Student: A histidine sits on one strand of this site, within reach of two binder helices. It belongs to a DUF6795 domain-containing protein from Hahella.

The target is: MSIFDIGKVCLASEMSAVVTLNGEPVADAQVQRTLTWGSDETAVEETATDAQGRFQFPAYYSRTVSKYLPGQPVIHQRMIIRHDGQEYLAWTTSKLSFDEDSELGKGVKIRLKCDLADEESVKEGRSYVVKGICQLE

The starting 70-residue minibinder is: NEEAERESERAFRRQVRSLLRKLAKLRKQGKLEKYEAKYQRAKSKVKTADRDLLIELLFELDDIFFDILQ

The two are predicted to dock like this:
Amino acid sequence: MSIFDIGKVCLASEMSAVVTLNGEPVADAQVQRTLTWGSDETAVEETATDAQGRFQFPAYYSRTVSKYLPGQPVIHQRMIIRHDGQEYLAWTTSKLSFDEDSELGKGVKIRLKCDLADEESVKEGRSYVVKGICQLE
Amino acid sequence: NEEAERESERAFRRQVRSLLRKLAKLRKQGKLEKYEAKYQRAKSKVKTADRDLLIELLFELDDIFFDILQ
Repeated sequence: MSIFDIGKVCLASEMSAVVTLNGEPVADAQVQRTLTWGSDETAVEETATDAQGRFQFPAYYSRTVSKYLPGQPVIHQRMIIRHDGQEYLAWTTSKLSFDEDSELGKGVKIRLKCDLADEESVKEGRSYVVKGICQLE
Repeated sequence: NEEAERESERAFRRQVRSLLRKLAKLRKQGKLEKYEAKYQRAKSKVKTADRDLLIELLFELDDIFFDILQ
């Protein structure tokens, strides 16, 4: 972060994933990432998997959120994969820091493997929980 | 080990409390009516809940924030 980048906060970190169905890449699956923060602020981003089943979201930043407001920051994050008329919960968690790369612990990159045949499960660390069908790499 | 598990439990209790504070603001705005039972249940349990219940409460409360957007 440069010293001139005051007031910009990270509401969701950069992430990438591979989507499979029974181990085979799924092309053209639609992926939606929804972020909510504050009392009613929201952002919705969409992408699709490529021929190798890969998708990516860049980090989402805001300059309109003050990091000096009292209280714990809470950014609710959810990702849904849509394929063949079915929806799959890929990711749901609360980001509790405005720092980039903090959802899974300080400095941890988000890299997922999401098989559409898998059941939802909870992935736990000491201070994070993430629910969805994807496994953390 | 038991120390790491206790630290984890305290962290999730703080997280539940953070969500409850955010919901309390929405409640004052009249935006929590159909979620009142979930709010009150979590509020009544947060002080004594174990780690597994705290995680359950986190996802239960998190769903409210997305449901309100719908």

Tutor: That histidine is the target's H76. The structures and binding effects here are model predictions, so experiments could disagree.

Student: The binder's D63, on helix 3, forms a salt bridge with the target's R78. Does the D63Q design retain less affinity than the start?

Tutor: Yes, far less is predicted. Glutamine hardly reaches R78, and the binder's D62 loses its bridge there too, so lost charge pairing may be responsible.

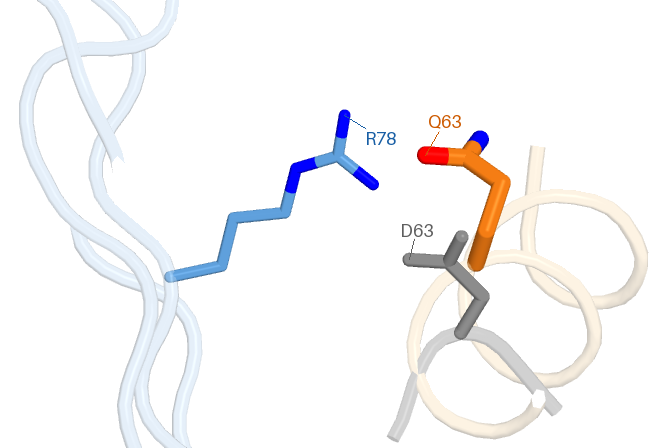
D63Q beside R78, with the old side chain gray, the new one orange and target residues blue. These views use one predicted model apiece and draw its polar contacts as dashes; the text goes by what most predictions agree on, which may be fewer bonds.

Student: Q29, on helix 1, grazes the target's S39. Would Q29K hurt the binder's grip?

Tutor: No, it is predicted to improve it greatly, and becomes the running best. Lysine has no lasting partner. The binder's R14 and Q15 gain contacts with the target's Q72 and S94 while others fade, but the contacts don't explain the gain.

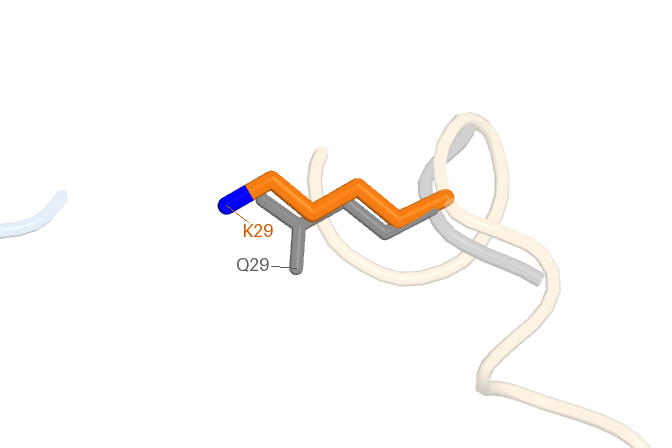
Q29K, with the old binder laid onto the new pose and no target residue close enough to draw.

Student: F66, on helix 3, rests against the target's T34, T36, H76 and R78. What's the likely effect of F66S?

Tutor: Likely a large loss in binding. Serine hydrogen-bonds to R78 but leaves the other three, probably being too small to cover these strands as the ring does.

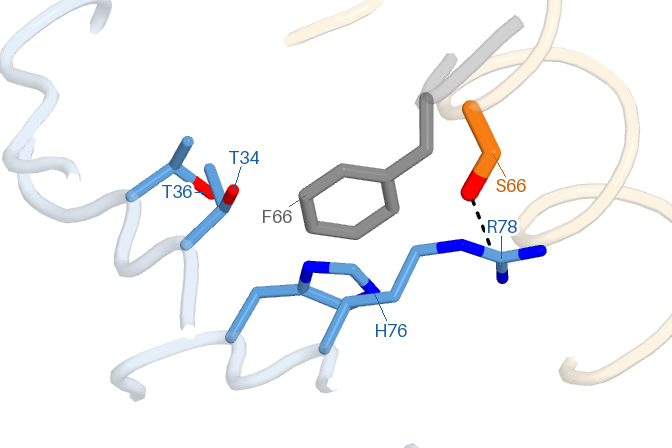
F66S with the target's T34, T36, H76 and R78.

Student: In the running best, D63 bridges to both R78 and K131 of the target. Does binding get worse or better with D63Q now?

Tutor: Much worse, most likely. A hydrogen bond to R78 replaces both bridges, and the pose shifts. Neutral glutamine seems a poor substitute between these positive groups.

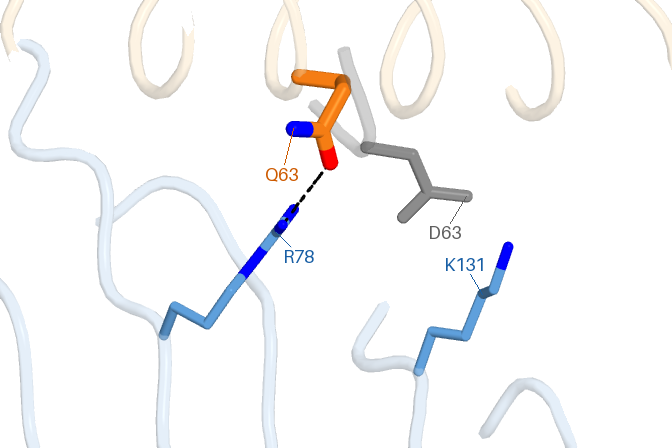
D63Q with the target's R78 and K131.

Student: L19 touches the target's H76, and F66 covers its four-residue patch. Tell me whether L19F with F66W leaves binding better or worse.

Tutor: Better, by prediction, and both mutations carry forward. They keep the same partners, although the binder's D62 and D63 lose their bridges to R78. Larger rings may fill the space more fully, but neither mutation can take the credit alone.

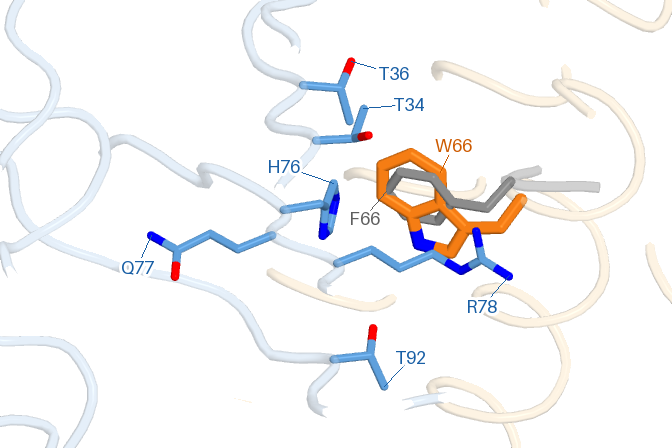
F66W with target residues including T34, T36, H76 and R78.

Student: K22, on helix 1, hydrogen-bonds to the target's T36 and the backbone of W37 and G38. How would K22E change the interaction?

Tutor: It should weaken it greatly. Glutamate turns to the target's V74 and H76 instead. Lysine can donate hydrogen bonds to backbone carbonyls and glutamate cannot, which plausibly explains the loss.

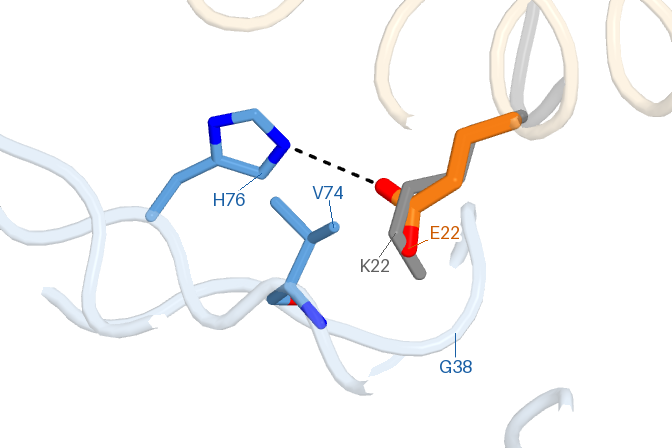
K22E with the target's G38, V74 and H76, the old binder laid onto the new pose.

Student: W66 lies across the target's T34, T36, H76 and R78. Does W66Y retain less affinity than the running best?

Tutor: No, about the same is predicted, so tryptophan stays. Tyrosine loses H76 but keeps the other three, suggesting that another flat ring can serve.

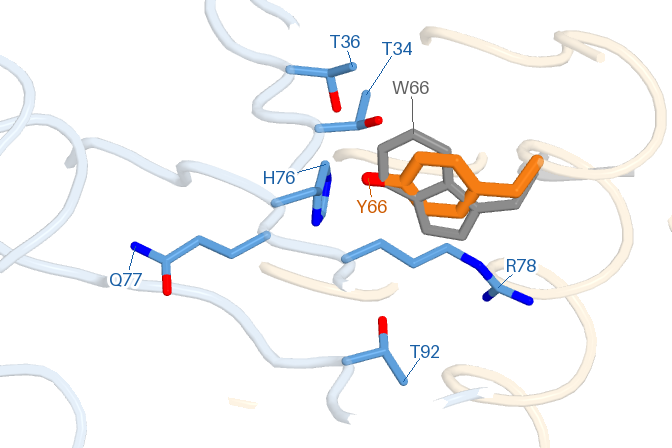
W66Y with target residues including T34, T36, H76 and R78.

Student: A4 just brushes the target's loop residue R126. Would A4Q hurt the grip?

Tutor: No, binding should hold steady. Glutamine leans against R126, but a contact at this rim apparently adds little, and alanine stays.

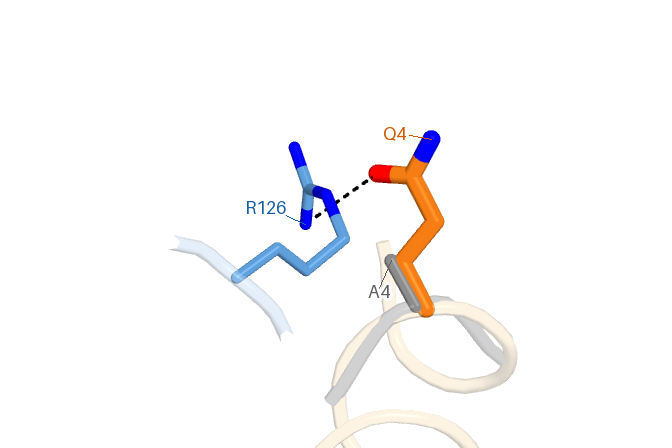
A4Q beside the target's R126.

Student: Back to W66 on the target's threonines, H76 and R78. What's the likely effect of W66I?

Tutor: Likely a large loss. Isoleucine reaches only R78, and the binder's K22 loses its hydrogen bonds to T36, W37 and G38. Hydrophobicity without breadth seems insufficient.

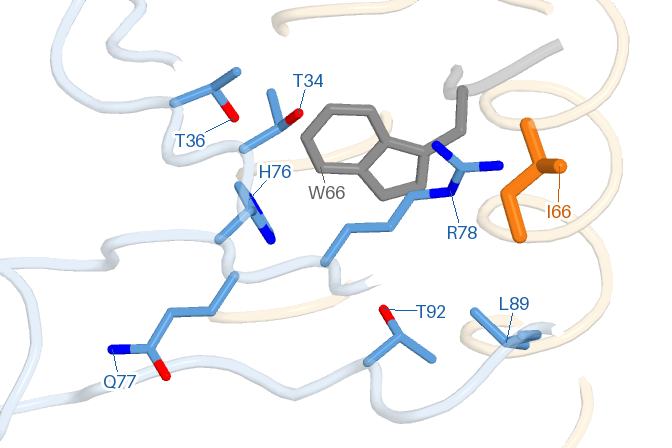
W66I with target residues including T34, T36, H76 and R78.

Student: I55, on helix 3, sits against the target's V129. Does binding get worse or better with I55N?

Tutor: Worse, most likely. Asparagine gives up V129 and hydrogen-bonds to the target's E124. That bond, competing with water, probably cannot repay the lost nonpolar contact.

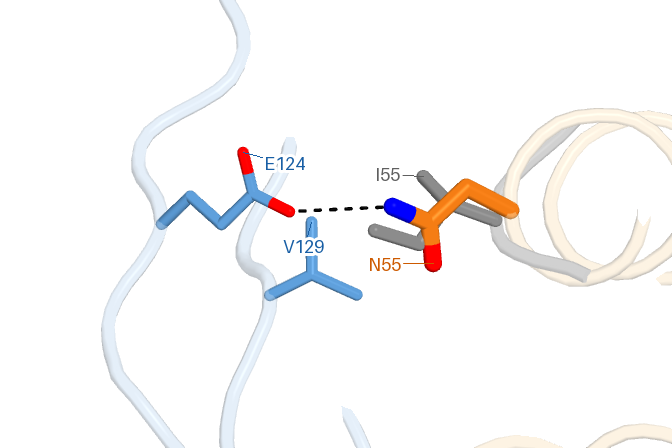
I55N with the target's E124 and V129.

Student: S18 touches the target's V74 and hydrogen-bonds to H76. Tell me whether S18M leaves binding better or worse.

Tutor: Worse, in the predictions. Methionine meets the target's Q72 and V74 but drops the H76 bond, while the binder's R14 loses several contacts. A small hydroxyl may fit this spot more easily.

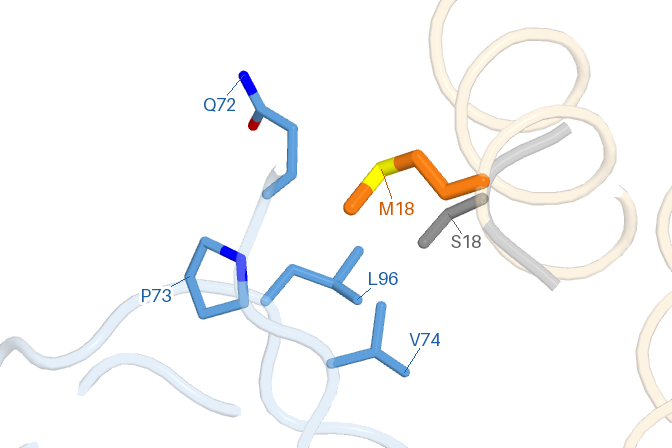
S18M with the target's Q72, P73, V74 and L96, the old binder laid onto the new pose.

Student: F12 lies along the target's S127, Y128 and V129, and F59 along V122, V129 and K131. How would F12Q with F59M change the interaction?

Tutor: It should weaken it greatly. Glutamine only skims V129, and methionine keeps just V122 and K131. Uncovering V129 from both sides may be the cost, though the shares can't be separated.

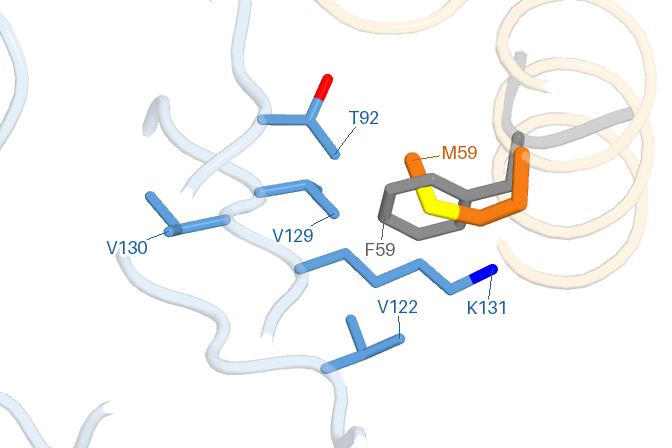
F59M with the target's T92, V122, V129, V130 and K131.

Student: F12 has those same partners, and the binder's terminal Q70 grazes the target's R78 and E87. Does F12I with Q70T retain less affinity?

Tutor: No, predicted affinity is about equal, and neither is kept. Isoleucine holds only V129, and threonine still skims R78. Nonpolar contact with V129 may matter more than a ring at position 12.

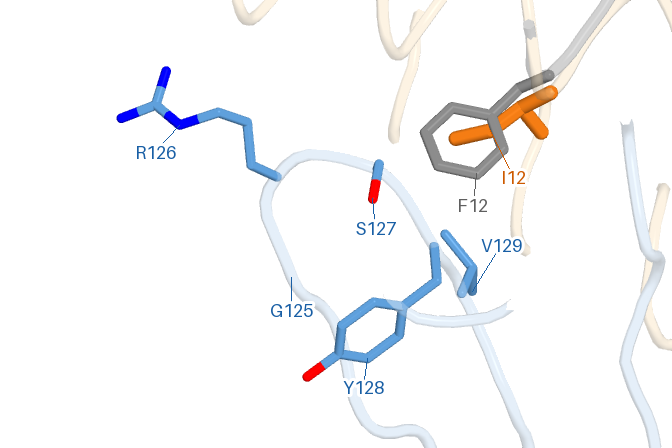
F12I with target residues including S127, Y128 and V129.

Student: Would W66Q, replacing the ring over the target's T34, T36, H76 and R78, hurt the grip?

Tutor: Yes, it is expected to weaken binding greatly. Glutamine touches only R78, and the binder's S18 and K22 lose hydrogen bonds. The ring may help seat its neighbors too.

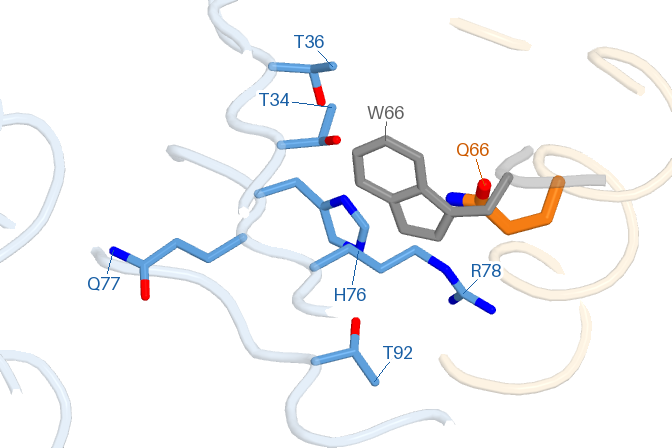
W66Q with target residues including T34, T36, H76 and R78.

Student: A4 brushes the target's R126, and L53 has no regular partner. What's the likely effect of A4E with L53A?

Tutor: Likely no real change, so neither is kept. Glutamate forms a salt bridge with R126, and alanine stays out of contact. Water may blunt a bridge at this edge.

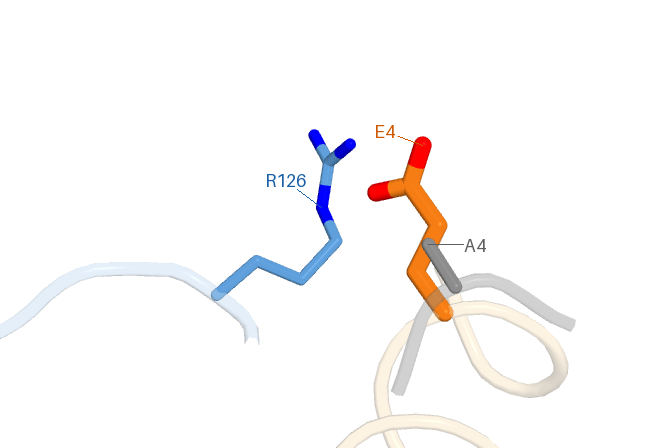
A4E beside the target's R126.

Student: Q15, on helix 1, rests on the target's S94 and L96. Does binding get worse or better with Q15M?

Tutor: Better, most likely, making this the running best. Methionine keeps both partners, and its nonpolar chain probably suits leucine better than an amide does. The binder's E7 also gains a bridge to R126.

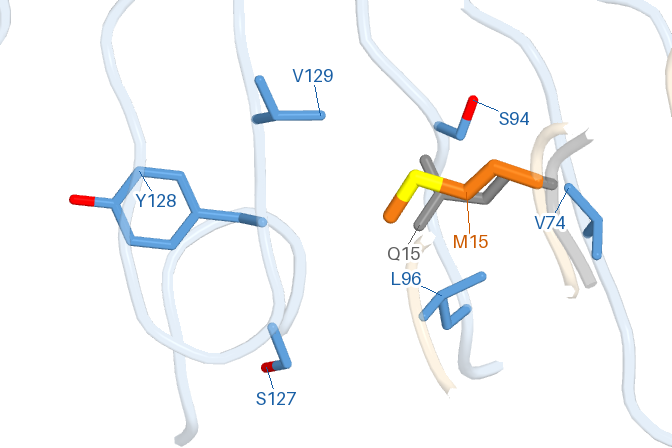
Q15M with target residues including V74, S94 and L96.

Student: D63 now bridges to the target's K131, and W66 covers its usual patch. Tell me whether D63Y with W66S leaves binding better or worse.

Tutor: Neither; predicted binding looks about equal, and the running best stands. Tyrosine finds no stable partner, and serine touches only R78. Given the earlier losses at both positions, the contacts don't explain this. Neither the charge nor the ring is an absolute requirement, so those earlier reasons remain tentative.

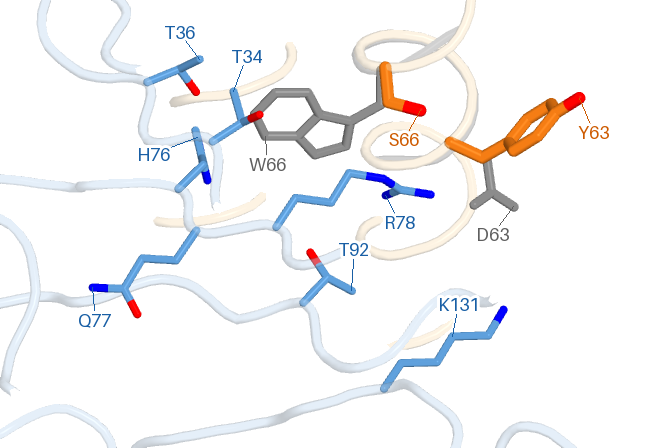
D63Y and W66S with target residues including T34, T36, H76, R78 and K131.

Student: R14 touches the target's Q72 and L96 and hydrogen-bonds to the backbone of P73 and L96. How would R14L change the interaction?

Tutor: It likely wouldn't change it, and arginine stays. Leucine keeps only Q72, so those hydrogen bonds seem to contribute little overall.

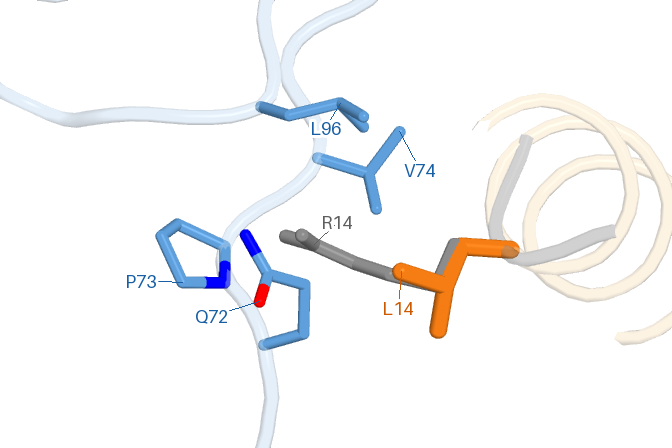
R14L with the target's Q72, P73, V74 and L96.

Student: E7 lies against the target's R126 and forms a salt bridge with it. Does E7Y retain less affinity?

Tutor: No, it should retain about the same, and glutamate stays. Tyrosine trades the bridge for contact with R126 and S127, again suggesting a tolerant edge.

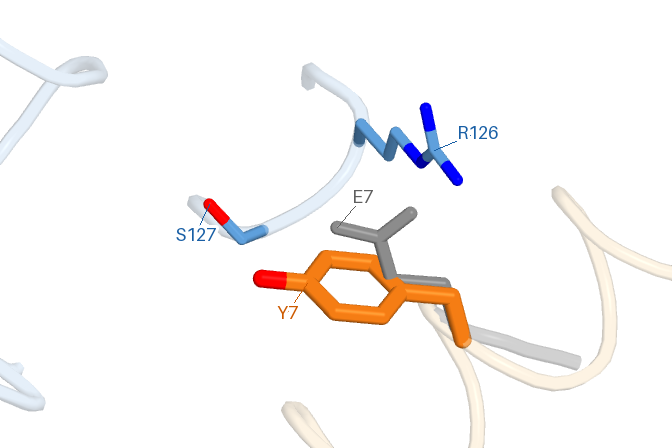
E7Y with the target's R126 and S127.

Student: Which design is best overall?

Tutor: The one carrying Q29K, L19F, F66W and Q15M, which is predicted to bind far better than the start, with a confidently modelled interface.

Its sequence is: NEEAERESERAFRRMVRSFLRKLAKLRKKGKLEKYEAKYQRAKSKVKTADRDLLIELLFELDDIFWDILQ

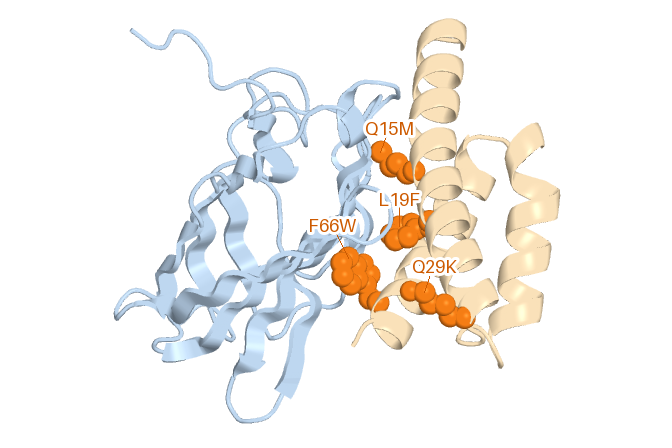
The final complex, with the target pale blue, the binder pale orange and side chains that differ from the start as orange spheres.

Student: What does this target want from a binder?

Tutor: The predictions favor an aromatic ring at binder position 66, spanning the target's T34, T36 and R78, with F19 beside H76. They favor nonpolar side chains at 12, 55 and 59 around the target's V129, and methionine at 15 against L96. The binder's K22 suits the backbone near G38, its small S18 suits H76, and its D63 suits the positive R78 and K131. Lysine is favored at 29, for unclear reasons.

They argue against glutamate at 22, methionine at 18, glutamine at 63 and polar replacements facing V129. Nonaromatic residues at 66 are also disfavored, with serine alongside D63Y the unexplained exception. Binder positions 4, 7 and 14 tolerate the changes tried, and extra contacts with the target's R126 bring little predicted benefit.